# Designing a minibinder against ScpB

The site on ScpB, an SMC-Scp complex subunit from Candidatus Falkowbacteria, posed a problem of mixed chemistry. Leucines and aromatic rings lay close to charged side chains, most of them acidic, so a binder had to cover a greasy surface while accommodating groups that prefer water.

Target sequence: MSQLSSQLEALLLVANKPVSLKELSAAAGVKTAEAEAVLKEMAADYESSERGFRLVAAASNYQLVSAGEHSGLVKDFLKSEVSGELSQPSLEALTIIAYRGPVSKAELERIRGVNCSLIIRNLLLRGLIEEIFDKQKNENYYQVTLDFVRFLGLGSVNELPDYERLHQPEALDVLLAEEEKSC

Starting minibinder, 72 residues: MKEEKNYKKKESFLKKLMKLYDKFNDSRKNKSPLQLQIIRFLFKLLFKVDLRELKKYFSAEEVEEFIKEFLK

Computed backbone of the complex, before any changes:
Amino acid sequence: MSQLSSQLEALLLVANKPVSLKELSAAAGVKTAEAEAVLKEMAADYESSERGFRLVAAASNYQLVSAGEHSGLVKDFLKSEVSGELSQPSLEALTIIAYRGPVSKAELERIRGVNCSLIIRNLLLRGLIEEIFDKQKNENYYQVTLDFVRFLGLGSVNELPDYERLHQPEALDVLLAEEEKSC
Amino acid sequence: MKEEKNYKKKESFLKKLMKLYDKFNDSRKNKSPLQLQIIRFLFKLLFKVDLRELKKYFSAEEVEEFIKEFLK
């Protein structure tokens, strides 16, 4: 494994999402042609060595994914991780996002008083929330998906029970604090 | 006059609750345990938010029965 291939693998691993050839080459400090050649060699090596993962490319974006022959195993594992009931903290976070969304991670954490990284990841994986990018603030925000709204029998998030009042600052925060006390 | 306005508020509030209850009951037949958990949590919050309003029009026993119906 070359120094460059090791660097590219590390970048792809920590990104955990598609990364452009331009970004990869810039981060590694090499020309795009050199990075592309190494990425192609890495993809071939992962397949011929029967690794549990593969390097896939689409429209000059690259991503590490699980090997296709293990798709059933991976699907079953992930279903057991994200199936079942939500924890109380996850329900509270979901409710904040539903009524106050779009909200940033920082705002969600401010309201909840705790780190929400794992909760957000879980809600994203379940398809209950989605991430949107605010170009002006250069920041990601979260809101509930259309699928979430539809299973409540609603046409939009504005139709949530008591939305107008609970959408206001602090109204929901007080209600959630009372829920903790009455448990 | 004031009593007439209170009756109109009670009727509007009750209609909203009955609509929401009907949607909950209708969708409950075809909902996963996760969906039911989320719906019940939202209903629990709604009733806490509206407890003062419920108590204006219903006895404590009626409110308790209504909460039991939604929280089961």

All structures and binding effects described here were predicted by computation rather than measured. The starting design could not be placed reliably on the target.

## 1. L34->F/L45->A

Substituting these two leucines in binder helix 2 was predicted to diminish binding. Neither design had a dependable pose, so contacts could not explain the drop, and the start remained the running best.

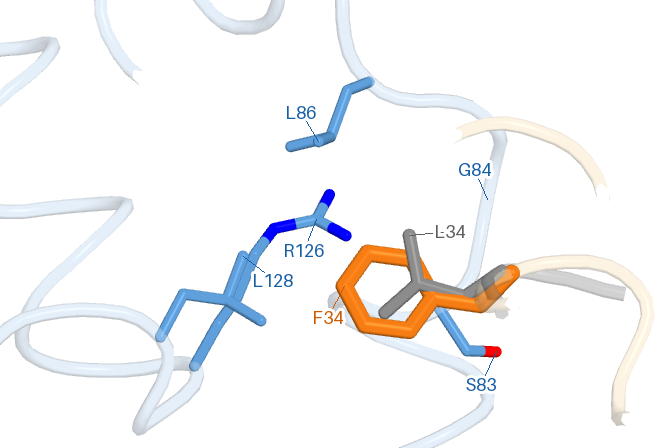
Binder L34->F, with the old side chain gray, the new one orange, and target S83, G84, L86, R126 and L128 blue. The close-ups each come from a single predicted structure, whose polar contacts are dashed; the discussion ignores those that don't recur across predictions.

## 2. K23->Q

Computed binding held about level with K23->Q in helix 1. The substitution removed a positive charge, but the binder's placement remained uncertain, and lysine was retained.

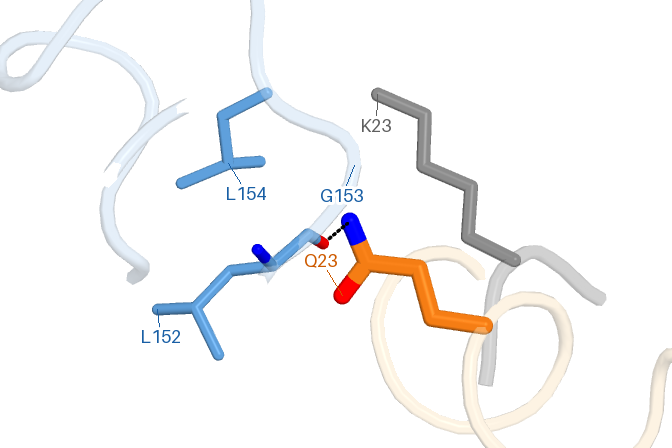
Binder K23->Q with target L152, G153 and L154.

## 3. Q37->M

With Q37->M in helix 2, computed binding went down. Methionine lacks glutamine's hydrogen-bonding amide, although without a settled pose no particular lost bond could be blamed. Glutamine stayed.

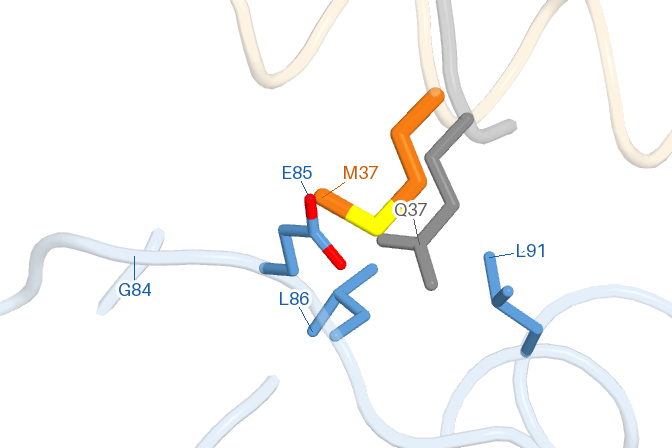
Binder Q37->M with target G84, E85, L86 and L91.

## 4. L46->R

L46->R in helix 2 made little difference to predicted binding and was not kept. Because the binder still lacked a defined position, this said little about how a formed interface would tolerate arginine there.

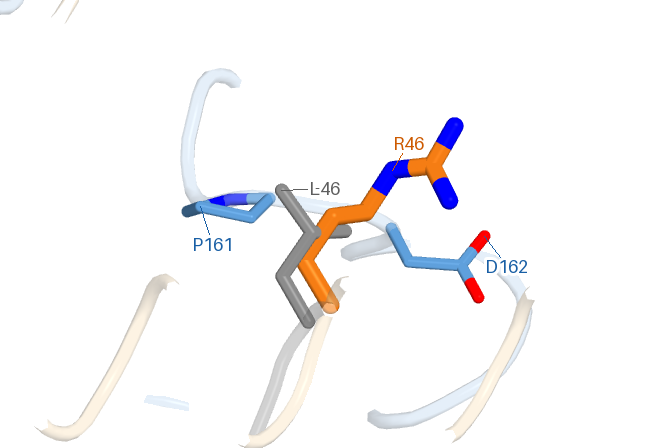
Binder L46->R with target P161 and D162.

## 5. S27->M/L45->M

S27->M/L45->M was predicted to boost binding and became the running best. The binder now had a credible pose, in which M27 on helix 1 lay against target L154, and M45 on helix 2 met target L175 and L176. Flexible, nonpolar methionines plausibly suited these leucines, but neither substitution was tested alone.

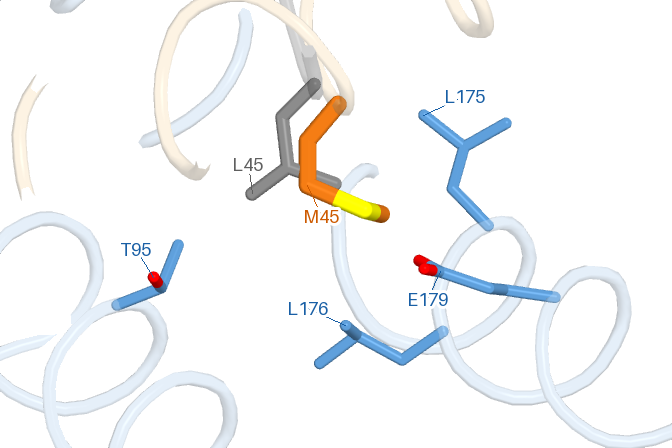
Binder L45->M with target T95, L175, L176 and E179.

## 6. F41->L

Computed binding went down sharply with F41->L in helix 2. The phenylalanine had rested against target L91 and E92, and with leucine the binder lost its reliable placement. The broad ring apparently provided an anchor that a smaller hydrophobic group could not, and it was retained.

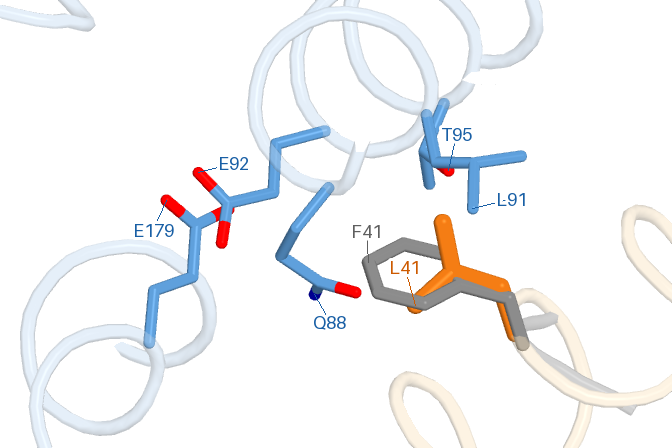
Binder F41->L with target Q88, L91, E92, T95 and E179.

## 7. L46->A

L46->A sent computed binding up and was carried forward. Leucine had touched target P161, D162 and L166, whereas alanine reached only P161. Elsewhere on helix 2, however, binder L34, F41 and L42 gained contacts with target E85, L176 and P161, respectively. The smaller side chain probably let the whole helix seat better.

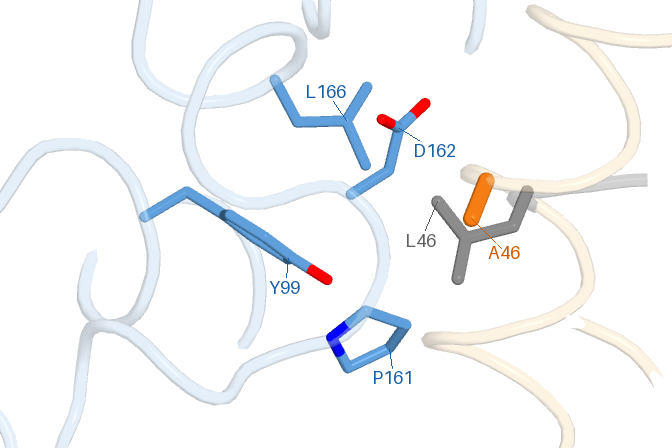
Binder L46->A with target Y99, P161, D162 and L166.

## 8. A46->M

At the same position, A46->M was predicted to diminish binding greatly. Methionine reached target D162 as well as P161, but binder L34, F41 and M45 lost their respective contacts with target E85, L176 and L172. Bulk here seemed to prop the helix away from the surface, and alanine stayed.

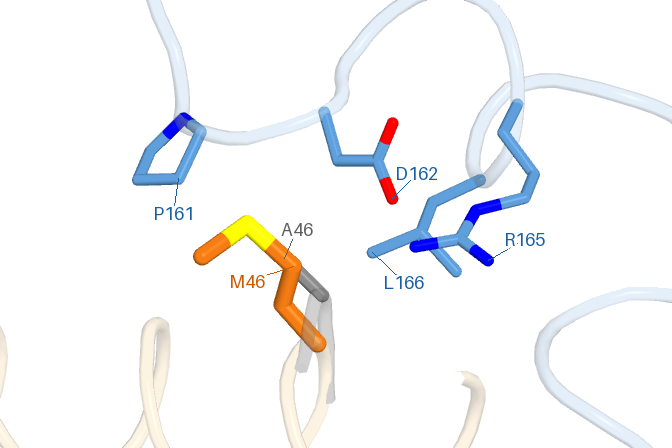
Binder A46->M with target P161, D162, R165 and L166.

## 9. D22->A/L42->F/V49->A

Computed binding went up with D22->A/L42->F/V49->A, and all three substitutions entered the running best. On helix 2, L42 had touched target T95 and P161. F42 kept both and added A98, Y99, F148, L152 and L160, apparently filling a largely hydrophobic pocket.

Binder A49 traded valine's contacts with target R165 and L175 for a hydrogen bond from its own backbone to R165, while binder I38 lost contact with target F151. Position 22 on helix 1 had no persistent partner before or after. The new ring offered the likeliest explanation for the gain, but its contribution was not isolated.

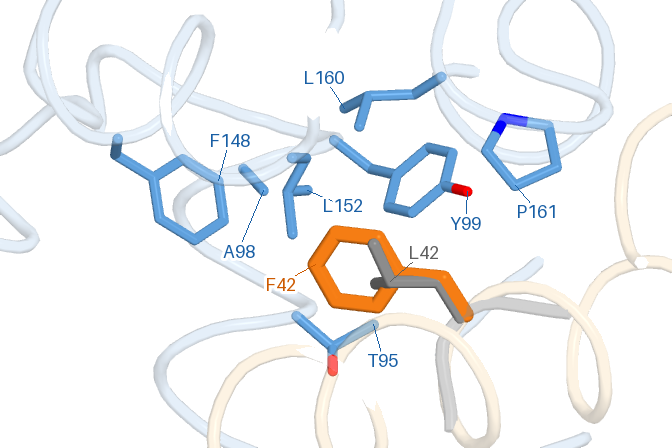
Binder L42->F with target T95, A98, Y99, F148, L152, L160 and P161.

## 10. F42->M/F43->Q/K48->E

The helix 2 variant F42->M/F43->Q/K48->E was predicted to diminish binding and was discarded. M42 no longer reached target A98, Y99 or P161, and Q43 gave up its predecessor's contact with P161. Binder K48 had formed salt bridges with target E178 and E179, and had both touched L175 and hydrogen-bonded to its backbone. Glutamate instead put a negative charge beside E178.

Binder F41 also parted from target L176, and binder K44 from target E179, although helix 1 residues L20, K23 and F24 picked up target P161. Poorer pocket filling and charge repulsion could both have contributed.

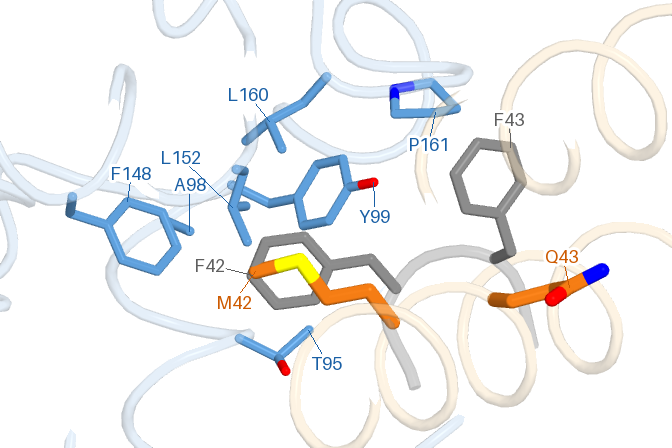
Binder F42->M/F43->Q with target T95, A98, Y99, F148, L152, L160 and P161.

## 11. Q37->N

Predicted binding was essentially unchanged by Q37->N, so glutamine stayed. The shorter amide kept the hydrogen bond to the backbone of target L86 and the contacts with E85 and L91, but no longer packed against L86. Binder P33 gained a contact with target E85, while binder K44 lost its packing against target E179. Alongside the methionine variant, this suggested that the amide mattered more than side-chain length.

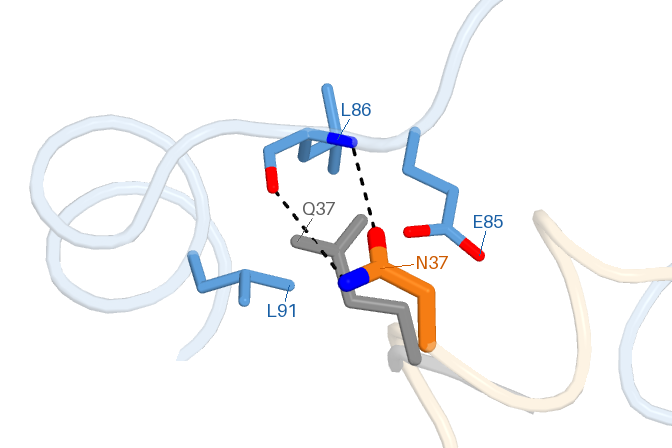
Binder Q37->N with target E85, L86 and L91.

## 12. S32->Y/M45->L/R52->F

With S32->Y/M45->L/R52->F, computed binding went down, and the running best stood. Binder loop residue S32 had grazed target F151, whereas tyrosine found no lasting partner. On helix 2, L45 met target L175 and L176 in place of methionine's L172 and E179, and F52 forfeited arginine's salt bridge to target E178.

Binder K48 also lost its hold on target L175 and E178, though binder A49 gained packing against target R165. Weaker charge pairing was a plausible cause, but could not be separated from the other changes.

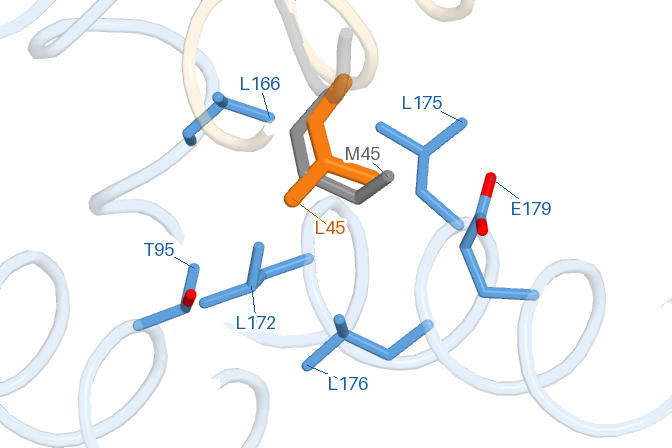
Binder M45->L with target T95, L166, L172, L175, L176 and E179.

## 13. K23->H/M27->I

The helix 1 pair K23->H/M27->I was predicted to diminish binding and was dropped. Lysine had hydrogen-bonded to the backbone of target E159, a residue that histidine only brushed. Isoleucine preserved methionine's contact with target L154. The missing hydrogen bond may have been responsible, though a poorer fit of the branched isoleucine was also possible.

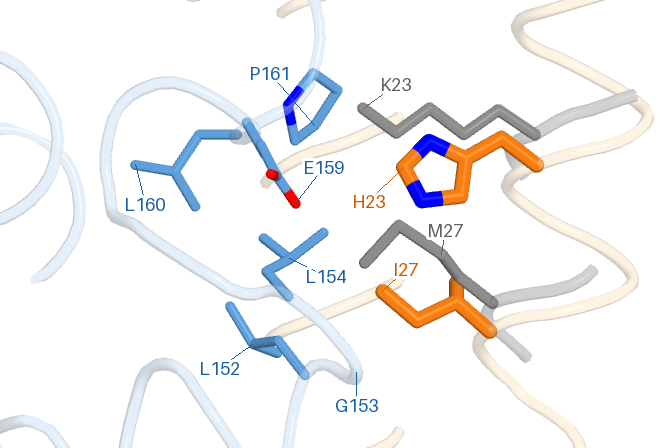
Binder K23->H/M27->I with target L152, G153, L154, E159, L160 and P161.

## 14. Q35->K

Q35->K in helix 2 brought computed binding down, and glutamine was retained. Both residues lay against target F151 and hydrogen-bonded to its backbone, and lysine also reached target L152. The contacts therefore did not explain the loss, although placing a charge beside nonpolar groups can be costly.

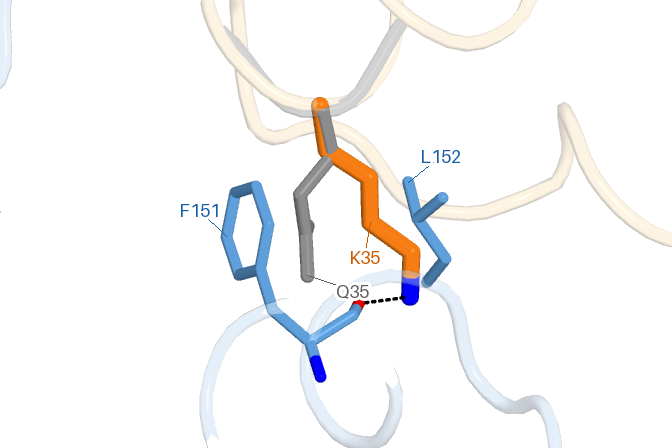
Binder Q35->K with target F151 and L152.

## 15. D50->E

D50->E in helix 2 was predicted to boost binding and was kept. Both acids formed a salt bridge with target R165 and sat near the like charge of target D162, but glutamate also packed against both residues. Binder A49 exchanged its backbone hydrogen bond to R165 for a packing contact. The extra methylene probably improved the fit while preserving the charge pair.

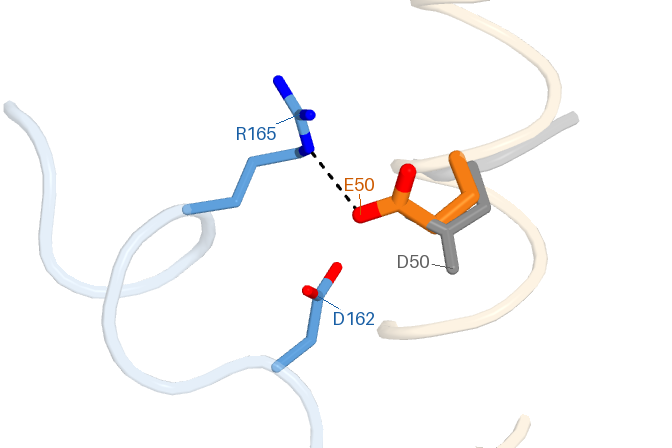
Binder D50->E with target D162 and R165.

## The final design and what the target favored

The best design overall carried D22->A/S27->M/L42->F/L45->M/L46->A/V49->A/D50->E. Its computed binding was far above that of the start, and its interface was predicted with confidence.

Final sequence: MKEEKNYKKKESFLKKLMKLYAKFNDMRKNKSPLQLQIIRFFFKMAFKAELRELKKYFSAEEVEEFIKEFLK

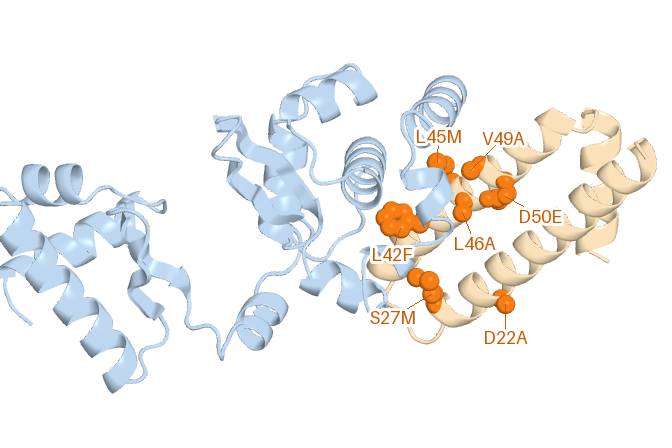
The whole final complex, with the target pale blue, the binder pale orange and side chains that differ from the start as orange spheres.

The predictions favored a hydrophobic face on binder helix 2, with aromatic rings at 41, against target L91, E92, T95 and L176, and at 42, in the pocket around target Y99, F148 and L160. Binder L34, I38, I39, F43 and M45 extended this face, joined by M27 from helix 1. Position 46, opposite target P161, did best as a small alanine.

Around this core, the predictions preferred neutral amides at binder 35 and 37 and lysine at 23, all hydrogen-bonded to the target backbone. Complementary charges completed the interface: binder K44, K48 and R52 faced the target's E178 and E179 patch, binder K16 paired with target D162, and binder E50 and E53 paired with target R165.

The clearest things to avoid for predicted binding were losing the ring at binder 41 and adding bulk at 46, followed by lysine at 35 and methionine at 37. Removing the rings at 42 and 43 or the positive charges at 23, 48 and 52 also looked unfavorable, although that evidence came only from combined substitutions.